The target is a bacterial endonuclease of the Uma2 family. Its binding site spans strands, loops and short helical stretches, and mixes hydrophobic patches with acidic side chains.

Target sequence: MTQLIRLLDPFVRGHGLGEIFPGPIDILFGEGDYLEPDLVFVSAGDAHLVTDRGVEGPPDLIVEIVSPSTAARDRGLKRDRYRLFGVPEYWVVDPHASSVEVWHFADGADACQAFASEETLQWRPRPDGPALAIDVAELVGGR

Starting nanobody: QVQLQESGGGLVQPGGSLRLSCAASGTTVSESAMGWYRQAPGKERELVASINPIGFIKYAESVEGRFTISRDNVKNTLYLQMNSLKPEDTAMYYCRDKRSDSWGQGTQVTVSS

A model of the two together, with the target as the first chain:
Amino acid sequence: MTQLIRLLDPFVRGHGLGEIFPGPIDILFGEGDYLEPDLVFVSAGDAHLVTDRGVEGPPDLIVEIVSPSTAARDRGLKRDRYRLFGVPEYWVVDPHASSVEVWHFADGADACQAFASEETLQWRPRPDGPALAIDVAELVGGR
Amino acid sequence: QVQLQESGGGLVQPGGSLRLSCAASGTTVSESAMGWYRQAPGKERELVASINPIGFIKYAESVEGRFTISRDNVKNTLYLQMNSLKPEDTAMYYCRDKRSDSWGQGTQVTVSS
Repeated sequence: MTQLIRLLDPFVRGHGLGEIFPGPIDILFGEGDYLEPDLVFVSAGDAHLVTDRGVEGPPDLIVEIVSPSTAARDRGLKRDRYRLFGVPEYWVVDPHASSVEVWHFADGADACQAFASEETLQWRPRPDGPALAIDVAELVGGR
Repeated sequence: QVQLQESGGGLVQPGGSLRLSCAASGTTVSESAMGWYRQAPGKERELVASINPIGFIKYAESVEGRFTISRDNVKNTLYLQMNSLKPEDTAMYYCRDKRSDSWGQGTQVTVSS
């Protein structure tokens, strides 16, 4: 968690891209449905989603940090719920496997890019904006 | 690849109505969080209405009760029915596909007597 904030927050604030929210934070998808992801990013253009109750609609990025006991659900049922609620980008950070899996749902419901600890993840919150190069070893190390 | 084409804007008197359309290609409107945004001169773009894939709808407080977002999944088209228009609704209106973060070119709505 702390490592995610350290890597992402300076980039999004420095470029005026939006805000990072670490858990616990409620994401409200309508009709009383909510989830509490480990971290979300809400773009500046969607700042209206952020209210006193949490995030009232799909954020631009959801990150789940998994454990062996939650990994199958976070890659399965949770992923499908986030996609159906309109979240465009979803990350599964697996410190045990030293990997990050990234779904960009515009590329297809099952389109996934997996990154090992020696690889670099490129994150571009807006298609016409800057990108952040993330050392996956730093992301999954958590130290 | 994703293309969004707005139409239906124009000049209308206060109290009038307009219906905006957004024809989409390269994306499926029923599979994305779709929205209408507006931008008045010198102001930031703001949400007017949105609909997510499961059909949950959100409106800006300033338009609730007057505007209705809908979609036609067969025509792959998003709509905004705007009733009881006020001068403060004057803006360029944009369609957005959140999944791809794609925007249309916009259609001008002008409300004046």

Numbering runs sequentially along each chain, with no antibody scheme. All structures and binding effects here are computed, and none is measured.

At the start, the binder's Y37, R96 and K98 make polar contacts with the target's D46, and K98 also pairs with the target's D60. CDR2 lies against the target's F29, L84 and F85.

## Step 1: D101Y

What does D101Y, in the binder's CDR3, do? Predicted binding is about the same. Aspartate touches the target's P127, and tyrosine reaches P88 as well. Aromatic rings often suit prolines, but this added contact brings no clear benefit, so the swap is not kept.

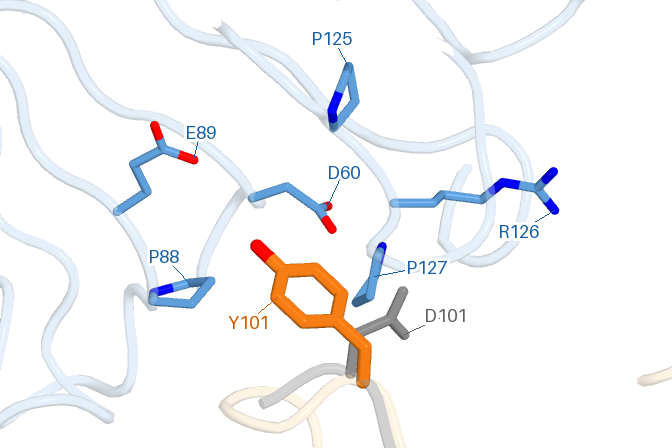
D101Y near the target's P88, R126 and P127, with the old side chain gray, the new one orange and target residues blue. The close-ups each come from a single predicted structure, whose polar contacts are dashed; the text goes by what most predictions agree on, which may be fewer bonds.

## Step 2: N52S and D101T

How does the binder fare with N52S in CDR2 together with D101T? It is predicted to bind far worse. N52 had hydrogen-bonded to the backbone of the target's F29, and D101 had touched P127. The variant cannot be placed reliably on the target, and neither swap can be blamed alone. Both are dropped.

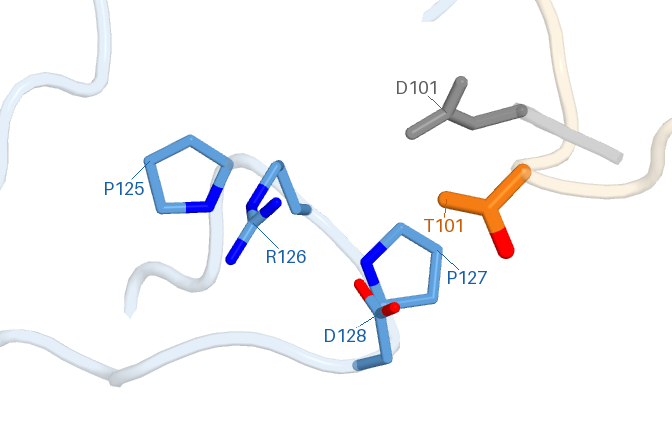
D101T beside the target's R126, P127 and D128.

## Step 3: R99F

What follows from R99F in CDR3? Predicted binding is far stronger. Arginine touches the target's F105 and A106, while phenylalanine also reaches R83, G86, V87 and P88. This largely nonpolar hollow probably suits a ring better than a positive charge.

Elsewhere, the binder's N52 now hydrogen-bonds to the backbone of the target's F85, and the binder's K58 loses its salt bridge to the target's E56. The variant becomes the working design.

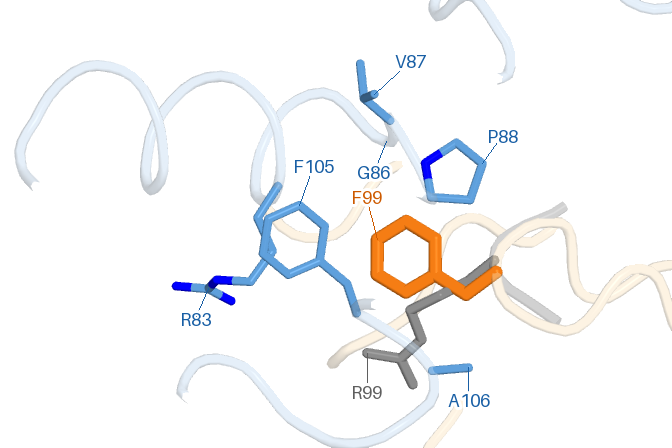
R99F among the target's R83, G86, V87, P88, F105 and A106.

## Step 4: D101Y with F99 in place

How does D101Y behave on this background? It is predicted to be harmful. In the working design, D101 forms a salt bridge with the target's R126. Tyrosine keeps P127 and adds P88 but gives up that charge pair, which may explain the difference from step 1. D101 stays.

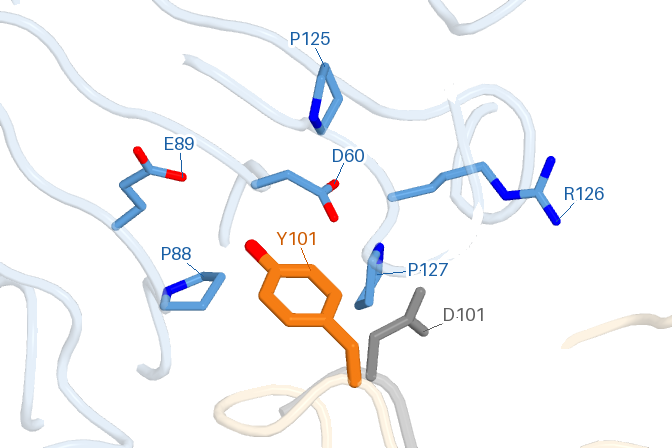
D101Y near the target's P88, R126 and P127.

## Step 5: A33I

What about A33I in CDR1? The variant is predicted to bind far worse. The binder's alanine sits against the target's G86, and with isoleucine no dependable binding arrangement emerges. A larger, branched side chain probably lacks room so close to the target's backbone. Alanine is retained.

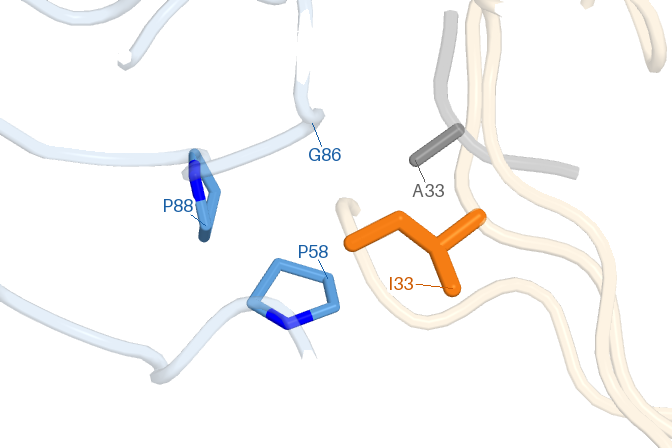
A33I by the target's P58, G86 and P88.

## Step 6: F99S

What happens with F99S in CDR3? Predicted binding is far weaker. Phenylalanine spans the target's hollow from R83 to A106, whereas the serine variant has no trustworthy modelled position on the target. A small polar side chain seems a poor substitute in these nonpolar surroundings, and F99 stays.

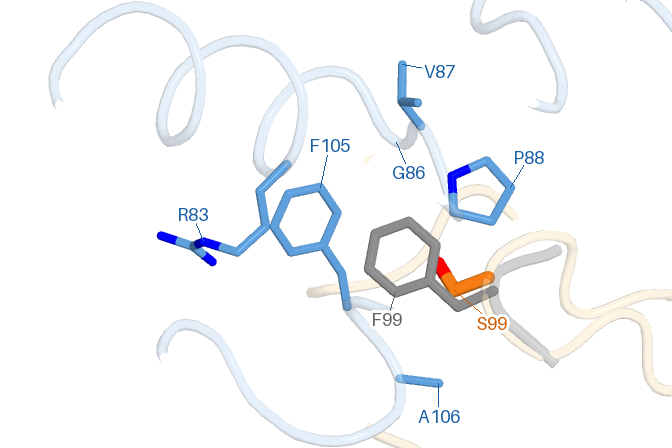
F99S facing the target's G86, P88, F105 and A106.

## Step 7: N52V and D101Y

How do N52V in CDR2 and D101Y in CDR3 work together? The pair is predicted to be advantageous. Valine trades asparagine's hydrogen bond to the target's F85 backbone for nonpolar contact with P58, F85 and G86. Y101 again exchanges the target's R126 for P88, and the binder's F56 gains contact with the target's F85.

D101Y alone was predicted to be harmful on this same background, so valine is the likelier source of the gain. Both swaps enter the working design.

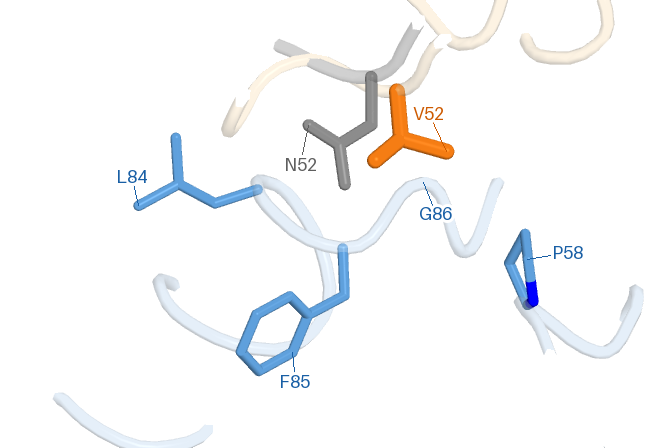
N52V beside the target's P58, L84, F85 and G86.

## Step 8: F56L and F99G

What comes of F56L in CDR2 with F99G in CDR3? The binder is predicted to bind worse. Leucine keeps the ring's contacts with the target's F29 and F85 and adds E31. Glycine only grazes the target's P88 and A106, leaving the hollow mostly empty. That is a plausible cause, though this step cannot separate the swaps. Neither is kept.

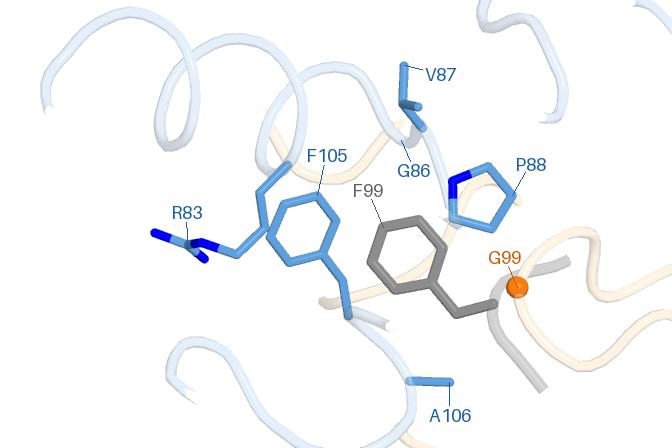
F99G facing the target's G86, P88, F105 and A106.

## Step 9: V52F

What is the effect of V52F in CDR2? It is predicted to be highly damaging. Phenylalanine still touches the target's P58 and F85 but loses G86, and the binder's K58 leaves the target's L49. These modest changes do not fully explain so large a drop, though the ring may be too bulky to let CDR2 settle. Valine remains.

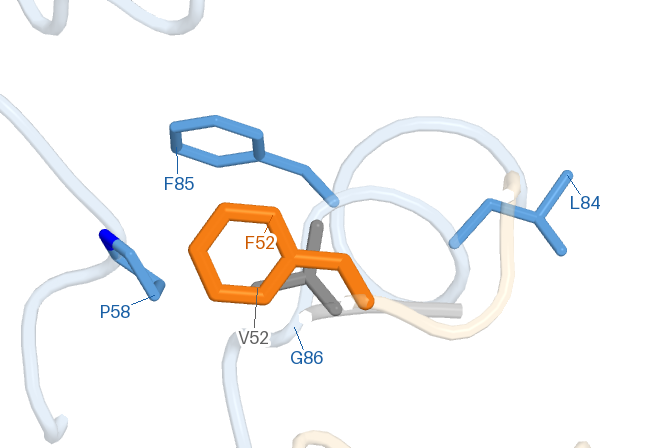
V52F next to the target's P58, F85 and G86.

## Step 10: F56L

How does F56L fare by itself? It is predicted to be harmless. Like phenylalanine, leucine lies against the target's F29 and F85, so this contact apparently needs no ring. The result points to F99G as the main cost in step 8, although the contacts do not explain why serine at 99 fared worse than glycine. With no gain, F56 stays.

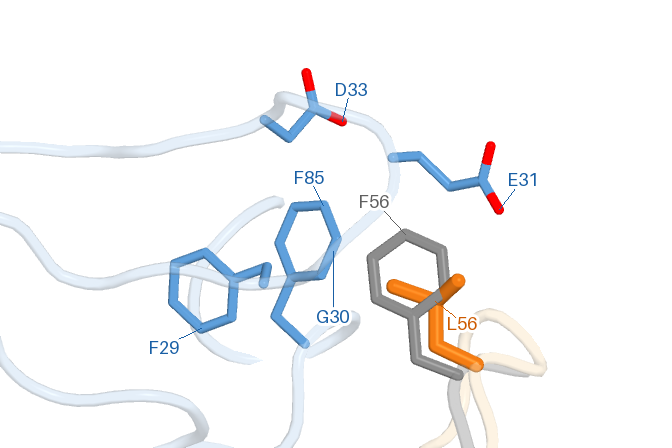
F56L near the target's F29, E31 and F85.

## Step 11: F99I

What does F99I do in CDR3? Predicted binding hardly changes. Isoleucine loses the target's R83 and V87 but holds G86, P88, F105 and A106. Hydrophobic bulk therefore seems to matter more here than aromaticity. The working design keeps F99.

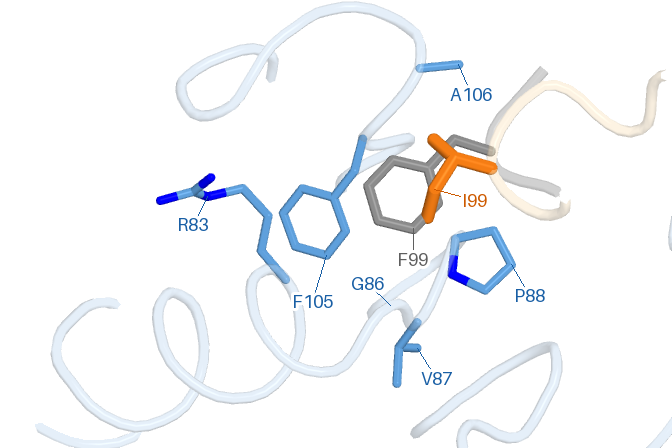
F99I among the target's G86, P88, F105 and A106.

## Step 12: Y101L

And Y101L, further along CDR3? The swap is predicted to be tolerated. Leucine retains the target's P127 and lets go of P88, suggesting that tyrosine's extra reach contributes little. Y101 is left in place.

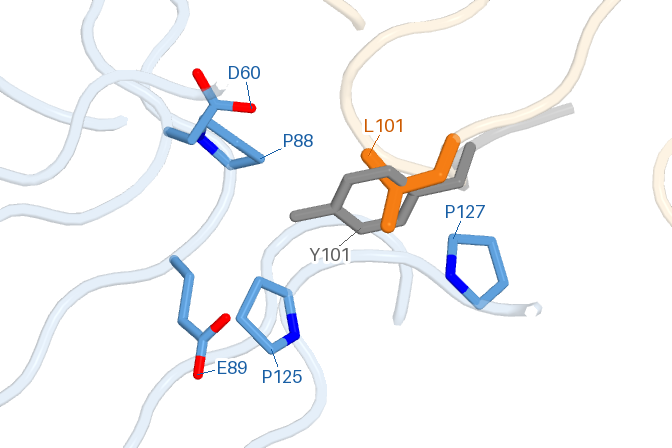
Y101L near the target's P88 and P127.

## Step 13: V52M and F56V

What results from making V52M and F56V together in CDR2? Predicted binding is weaker. Methionine keeps the target's P58 and F85 but loses G86, as phenylalanine did. Valine at 56 holds the target's F85 but no longer reaches F29. Too much length at 52, too little at 56, or both could be responsible. The pair is discarded.

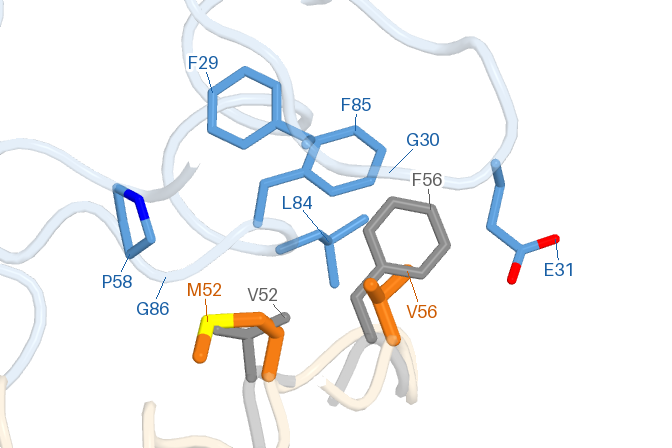
V52M and F56V near the target's F29, P58, F85 and G86.

## Step 14: K58L

How does the binder respond to K58L in CDR2? It is predicted to bind about as well as before. Lysine rests against the target's L49, while leucine only brushes H48, L49 and E56. The lysine has no salt bridge to lose in the working design, which may explain the indifference. K58 stays.

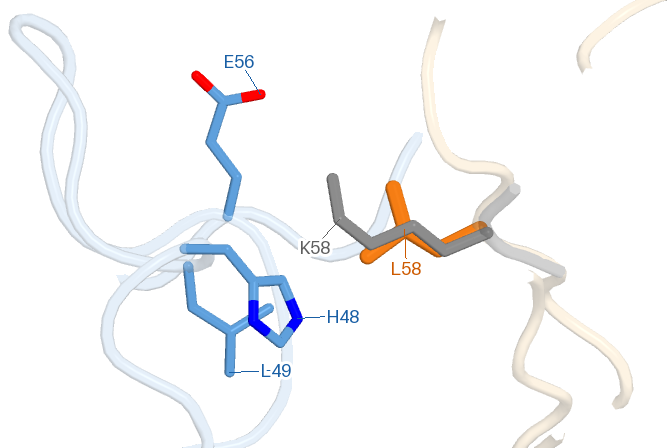
K58L by the target's H48, L49 and E56.

## Step 15: I54V

What does I54V bring to CDR2? Predicted binding is essentially unchanged. Both residues touch the target's L84 and F85, and both make a backbone-to-backbone hydrogen bond with L84. Isoleucine's extra carbon appears dispensable, but removing it gains nothing, so I54 remains.

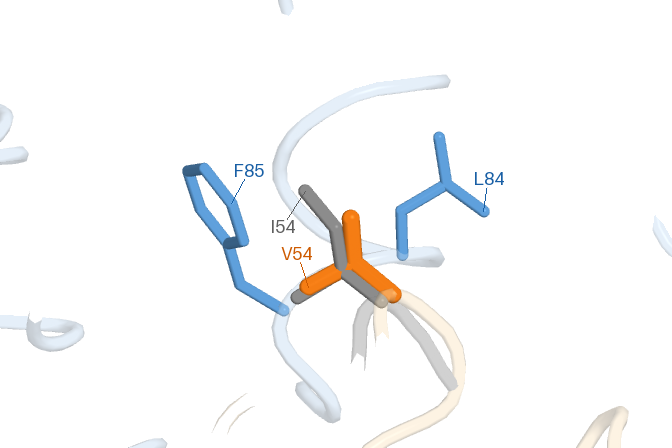
I54V against the target's L84 and F85.

## Step 16: F56Y

What does F56Y do in CDR2? It is predicted to be helpful. Tyrosine preserves the contacts with the target's F29 and F85, extends to G30, E31 and D33, and hydrogen-bonds to D33. Its hydroxyl probably earns the gain by finding an acidic partner at the edge of a nonpolar patch. The swap joins the working design.

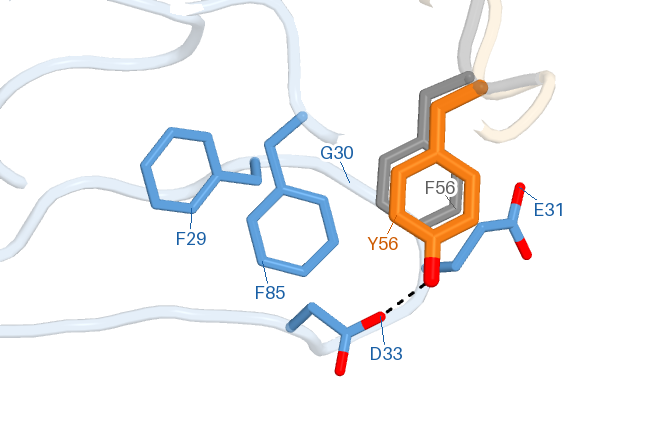
F56Y among the target's F29, G30, E31, D33 and F85.

## The resulting design

The best design carries N52V, F56Y, R99F and D101Y. It is predicted to bind far better than the starting nanobody, and its interface is modelled with confidence.

Final sequence: QVQLQESGGGLVQPGGSLRLSCAASGTTVSESAMGWYRQAPGKERELVASIVPIGYIKYAESVEGRFTISRDNVKNTLYLQMNSLKPEDTAMYYCRDKFSYSWGQGTQVTVSS

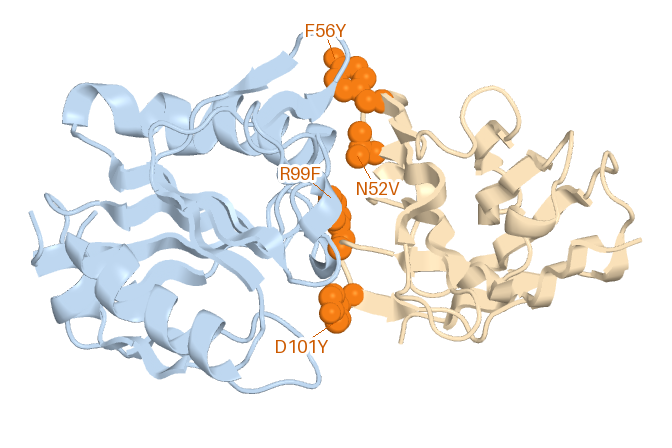
The whole final complex, with the target pale blue, the binder pale orange and the side chains that differ from the start as orange spheres.

## What this target wants

The predictions favor a large hydrophobic side chain at binder position 99, either phenylalanine or isoleucine, in the hollow lined by the target's G86, P88, F105 and A106. Beside the target's F85 and G86, they favor compact residues: valine at 52 and alanine at 33. At 56 they favor tyrosine, which combines nonpolar contact with a hydrogen bond to the target's D33.

The binder's Y37, R96 and K98 engage the target's acidic D46, and K98 also pairs with D60. They were never swapped, so their importance is inferred from contacts alone. Positions 54, 58 and 101 allow some variation, although losing a salt bridge from 101 to the target's R126 may carry a cost.

The predictions argue against arginine or very small residues at 99, and against added bulk at 33 or beyond valine at 52.